User: How does a binder grip a site where exposed backbone and nonpolar side chains lie among lysines and arginines? The target is a flavin reductase-like domain-containing protein from Chloroflexota, and the binder is a 70-residue miniprotein.

Target: MAIDPQLFKQAMSQWASGVTIITTRLPDGEIKGMTASSFTSVSMNPYLILICVAKKLYTHEVLLHSDVFAVNILNSAQIEIAQIFAGMRPDITDRFAHVGYTTADTGAPILPDVSGWLDCRKYQTIDAGDHTIFIGEVVSAYGATDKAPLVYFNRQWGSFMPSSS

Starting binder: QSVPEIVEELFENVQNSLEFMGDYDLDEEELEKLYRKYAEARMRNEPDPERRAEVERLLLERLRRDMAEQ

The two are predicted to dock like this:
Amino acid sequence: MAIDPQLFKQAMSQWASGVTIITTRLPDGEIKGMTASSFTSVSMNPYLILICVAKKLYTHEVLLHSDVFAVNILNSAQIEIAQIFAGMRPDITDRFAHVGYTTADTGAPILPDVSGWLDCRKYQTIDAGDHTIFIGEVVSAYGATDKAPLVYFNRQWGSFMPSSS
Amino acid sequence: QSVPEIVEELFENVQNSLEFMGDYDLDEEELEKLYRKYAEARMRNEPDPERRAEVERLLLERLRRDMAEQ
């Protein structure tokens, strides 16, 4: 018996997450980016992280044929970047020209002024229903210590406020 | 950029938005409104009304095909 889709979606909406832009570069040099929240750490020996990407999305096809990807962790001032790479700004047609980027080791785009980033070589892919899990081995990384993360919760954009004591 | 390329871009944008937001249970009417909204935004500066209309028509045709296939 399958679970009611509404109950599943309702439960998942209560999971507060950071917001990332997954970026990649194809062997022919073309770049792609997608807003995602299904990211987590996996291992510290080797240093592995994962992302989950729906098979129906074009970015899935791109990632299948890419050797590299980066995870760009957005700060609370970057809601527009999150909206652009989620496809919510169809009026902006050249996303990387609008936002800008640089690179670290792999050639995957690194977005400016992000809270942190992880530059990865693709380590393993795992078929998981209607998604693929892409595991990446981290080859370089950066974390800013002075930026508050962008948060997505209950289908709303937000920020982190430390508890006062 | 050709009409077919624009339609694929828009379809991808709507799919990305819905996937990120957690797949709201939108009915057919709500989905058509969303697709029309994205097409209008993308084609805002397109001077040729025939190209604007063709993009919207093909995008909605793509939506209806997807709904029939589930």

Reply: It has to cover nonpolar surface while leaving polar groups either solvated or paired. The structures here are models, and each verdict on whether a mutation strengthens, weakens or preserves binding is computed, not measured.

User: Up, down or flat: binding after A41T?

Reply: Flat, by prediction. A41, in the binder's second helix, rests on target P90. Threonine also reaches the neighbouring D91, while other contacts come and go across the interface with no net benefit. The starting binder remains the working design.

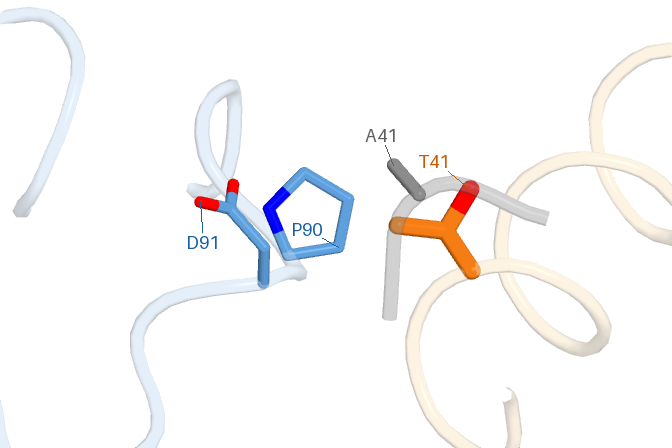
A41T beside target P90 and D91, with the old side chain gray, the new one orange and target residues blue. These views use one predicted model apiece and draw its polar contacts as dashes; the text follows the consensus of the predictions, so the two can differ.

User: What does N13H do to affinity?

Reply: It lowers predicted affinity. N13, in the binder's first helix, lies against target G87 and hydrogen-bonds to R95. Histidine keeps both and adds target P90, but binder Y38 loses touch with G87. The ring may crowd this loop, though the contacts give no clear cause.

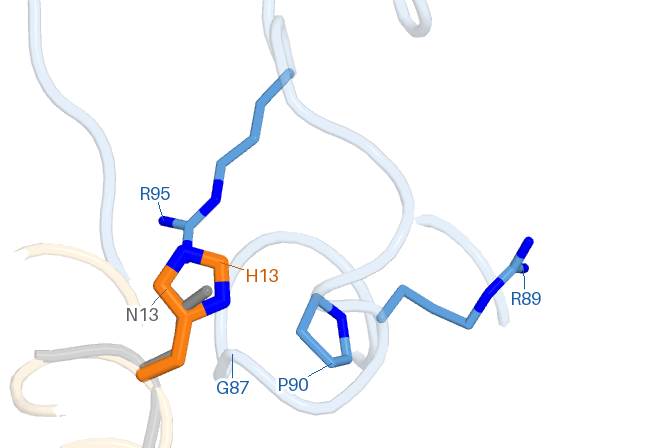
N13H with target G87, R89, P90 and R95.

User: Say what R42Q does to the interaction.

Reply: Nothing notable; the modelled interaction holds. From the binder's second helix, R42 leans on target P90 and T93, whereas glutamine only grazes P90. Either that packing matters little, or new first-helix contacts with target K56 and Y58 offset the losses.

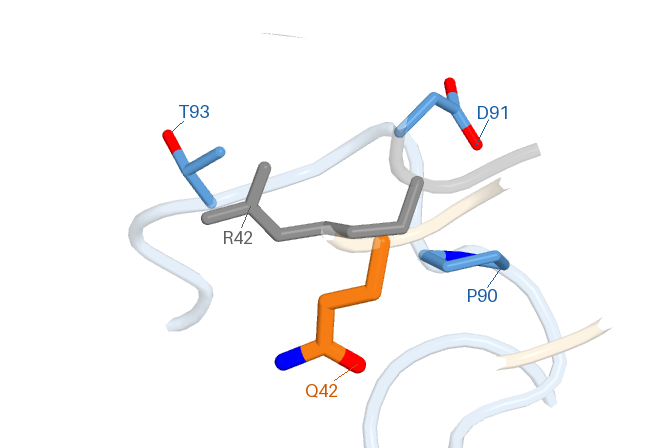
R42Q with target P90, D91 and T93.

User: Rank M21D against the working design: which binds more strongly?

Reply: The working design is predicted to. Binder M21, in the first helix, sits against target M88. With aspartate, that contact gives way to a backbone hydrogen bond with target T35, and the binder docks differently. A short, charged side chain probably makes a poor neighbour for methionine.

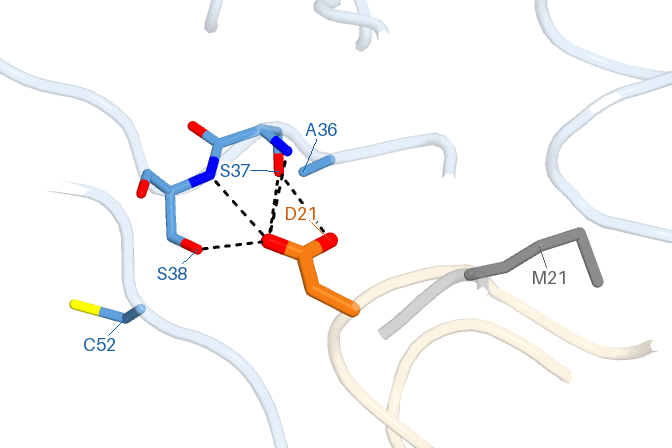
M21D, with the old binder laid onto the new pose, near target A36, S37, S38 and C52.

User: Is binding up, down or flat after E12F?

Reply: Flat in the models. Binder E12, in the first helix, forms a salt bridge with target K32 and touches Y58. Phenylalanine keeps only the Y58 contact, suggesting that the salt bridge is dispensable.

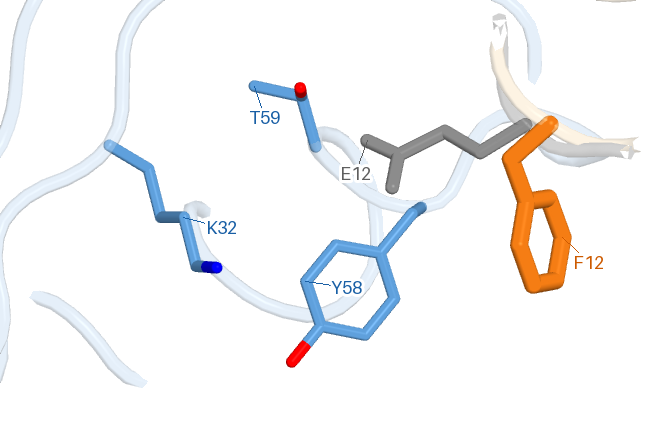
E12F with target K32, Y58 and T59.

User: How does F20M affect affinity?

Reply: Computed affinity falls. The binder's F20, in the first helix, nestles among target T35, A36, Y152 and W157. Methionine loses A36 and picks up target V19 and M88. Despite its extra neighbours, a flexible chain probably fills this partly aromatic pocket less well than a rigid ring.

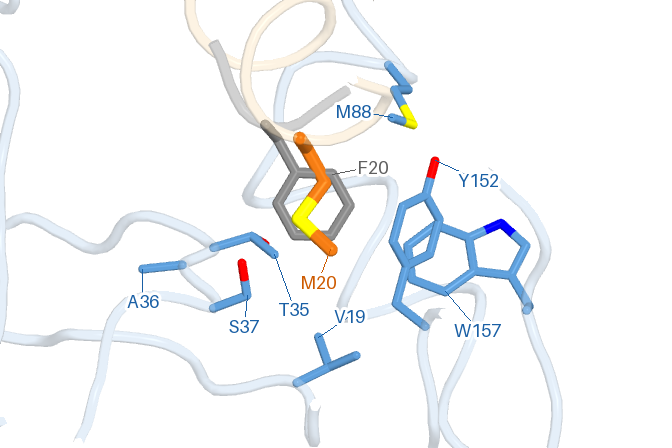
F20M among target V19, T35, A36, M88, Y152 and W157.

User: Say what A41I does to the interaction.

Reply: It tightens the predicted interaction, and I41 enters the working design. Isoleucine keeps alanine's contact with target P90 and adds D91. Threonine reaches the same pair without a gain, so the benefit plausibly comes from more hydrocarbon against the proline ring.

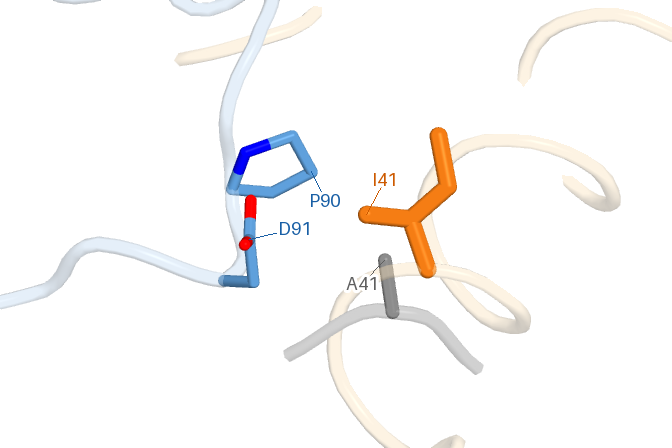
A41I with target P90 and D91.

User: Which binds more strongly, I41Y or the working design?

Reply: The working design, by prediction. Tyrosine still meets target P90 and D91, but binder R42 comes away from target T93. The ring may be too bulky for a spot that accommodates isoleucine.

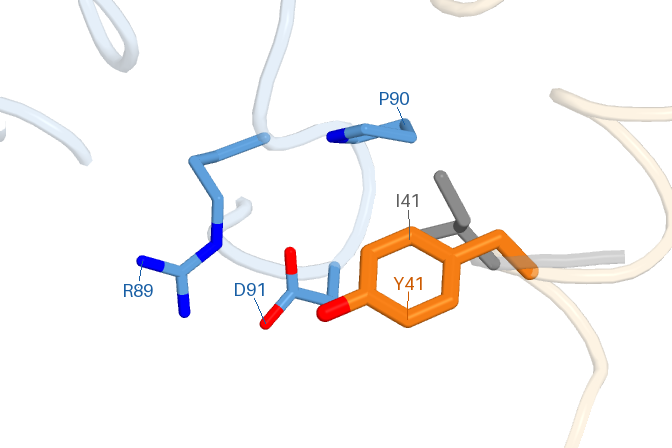
I41Y with target R89, P90 and D91.

User: Up, down or flat after E12M?

Reply: Predicted binding is flat, so E12 stays. Like phenylalanine, methionine gives up the salt bridge to target K32 and remains against Y58. A more hydrophobic side chain seems to buy nothing here.

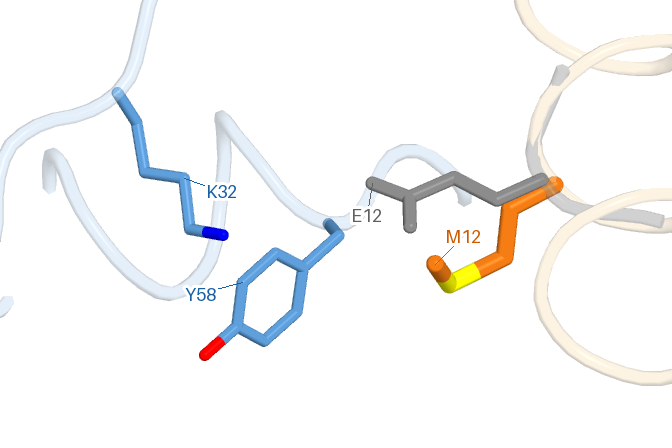
E12M with target K32 and Y58.

User: What does M21Q do to affinity?

Reply: Nothing meaningful; computed affinity holds, and M21 stays. Glutamine preserves the contact with target M88 and adds a backbone hydrogen bond to target R155, while binder S17 loses a hydrogen bond to target A86. Set beside aspartate, this suggests that polarity is tolerable if the side chain is neutral and long enough to reach M88.

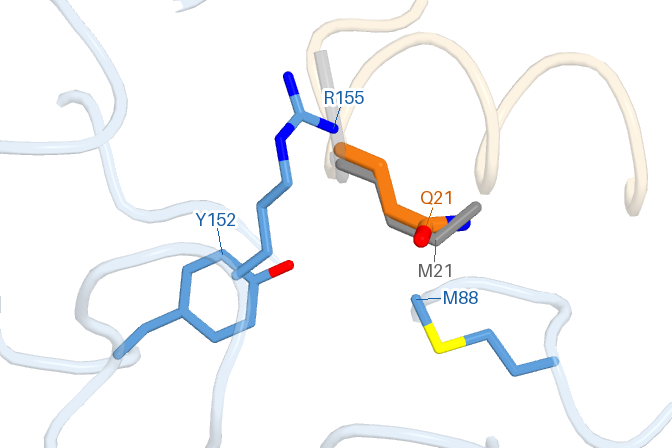
M21Q with target M88, Y152 and R155.

User: Tell me what D23L does to the interaction.

Reply: It tightens the modelled interaction, so L23 joins I41 in the working design. D23, in a binder loop, forms salt bridges with target K9 and R155. Leucine instead lies against R155, and the backbone of binder G22 gains a hydrogen bond to that arginine. Exposed salt bridges compete with water, so packing plus a backbone bond may be worth more.

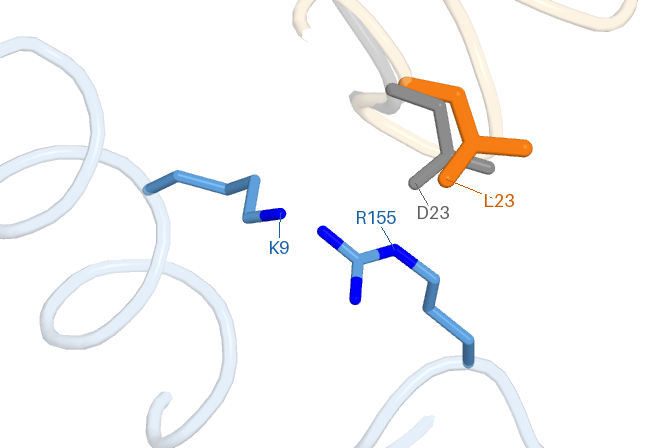
D23L with target K9 and R155.

User: Rank Y38M against the working design.

Reply: The working design is expected to bind more strongly. From the binder's second helix, Y38 spans target G87, M88 and P90, while methionine reaches only P90. Covering this stretch of loop seems to take a broad side chain.

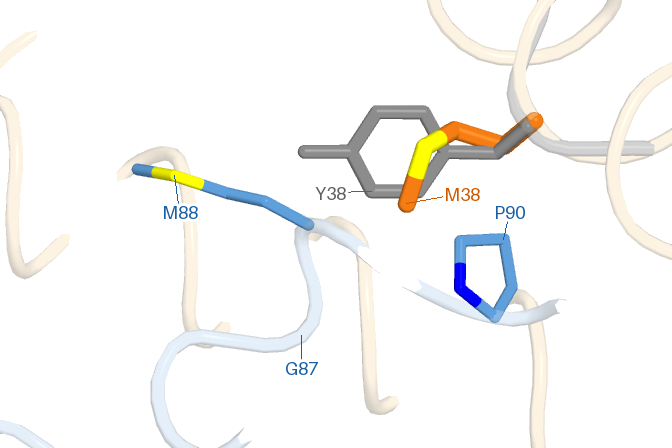
Y38M with target G87, M88 and P90.

User: Binding after E12D: up, down or flat?

Reply: Flat, as computed, and the variant is set aside. The shorter aspartate trades the salt bridge to target K32 and the packing against Y58 for a hydrogen bond to the Y58 backbone. Once more, the K32 pairing looks optional.

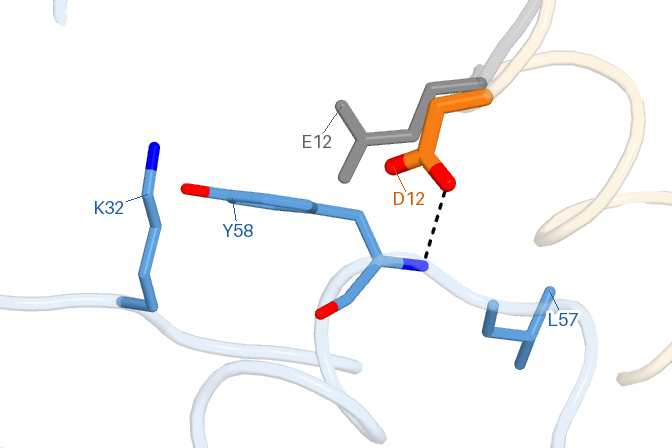
E12D with target K32, L57 and Y58.

User: What does L10S do to affinity?

Reply: It reduces predicted affinity. L10, in the binder's first helix, presses against target P90, whereas serine makes no lasting contact with the target. The likely cost is lost nonpolar cover for the proline, and serine may also make the helix less stable.

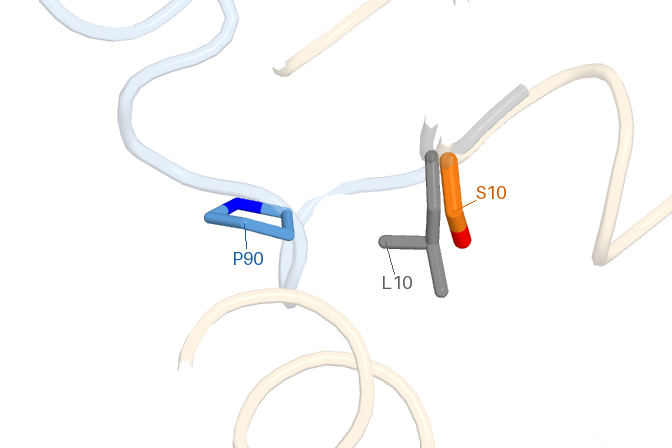
L10S with target P90.

User: Say what L23F does to the interaction.

Reply: It loosens the predicted interaction. Leucine rests on target R155, but phenylalanine finds no consistent partner. Hydrophobicity alone appears insufficient in this binder loop, where the smaller, branched shape presumably fits better.

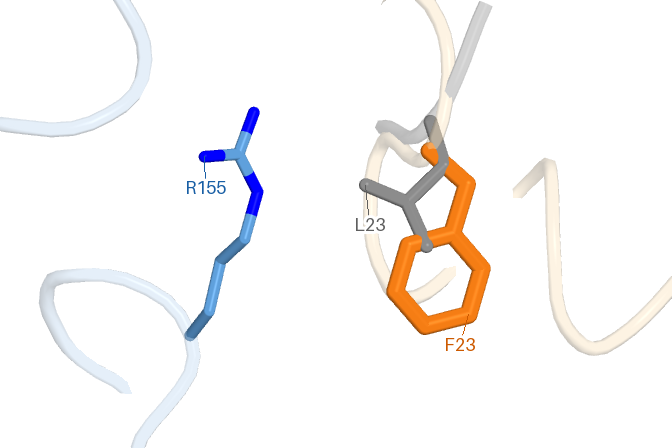
L23F with target R155.

User: Which ranks as the stronger binder, E12P or the working design?

Reply: The working design, by a large predicted margin. Proline still touches target Y58 and loses the K32 salt bridge, but the whole binder shifts. Its L10 leaves target P90 and its N13 leaves target G87 and R95, and new contacts from binder D25 and Y38 do not compensate. Since other mutations here shed the salt bridge harmlessly, the probable cause is helix distortion: proline lacks the amide hydrogen that helical bonding needs.

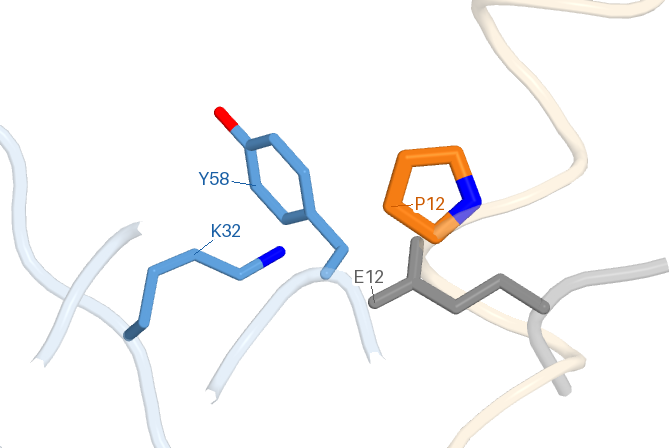
E12P with target K32 and Y58.

User: Up, down or flat: binding after N16E?

Reply: Up, by prediction, and E16 is carried forward. N16, in the binder's first helix, only brushes target L57 and A86. Glutamate settles against target A86 and G87 and forms a salt bridge with R95, while binder F20 also gains contact with A86. The added length and negative charge seem to let it pack and pair at once.

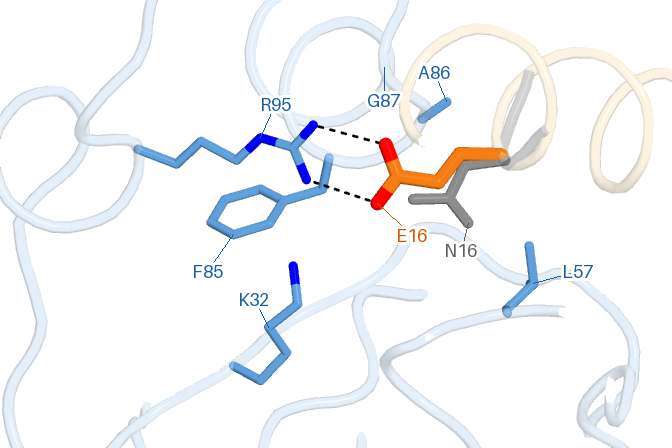
N16E with target L57, A86, G87 and R95.

User: Which design comes out best overall?

Reply: The one combining A41I, D23L and N16E. It is predicted to bind far better than the starting binder, and its interface is modelled with confidence.

Final binder: QSVPEIVEELFENVQESLEFMGLYDLDEEELEKLYRKYAEIRMRNEPDPERRAEVERLLLERLRRDMAEQ

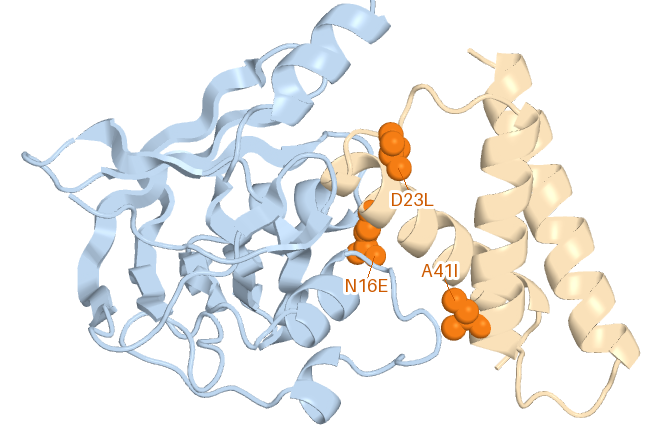
The final complex, with the target pale blue, the binder pale orange and the side chains changed by N16E, D23L and A41I as orange spheres.

User: What does this target want from a binder?

Reply: The predictions favor thorough coverage of the target loop from A86 to D91. Binder L10, Y38 and I41 gather around target P90, with a nonpolar side chain preferred at 10, a broad ring at 38 and a branched hydrocarbon at 41. Binder S17 hydrogen-bonds to the backbone of target A86, and position 21 suits a long, neutral side chain against target M88.

They also favor an aromatic ring at binder position 20, against target Y152 and W157. The target's arginines call for different partners: glutamate at binder position 16 for R95, and leucine at 23 for R155. Binder position 12 accepts varied chemistry, and 42 tolerates glutamine.

On the binder, the predictions argue against proline at 12, serine at 10, histidine at 13, aspartate at 21, methionine in place of the rings at 20 and 38, and bulky aromatics at 23 and 41.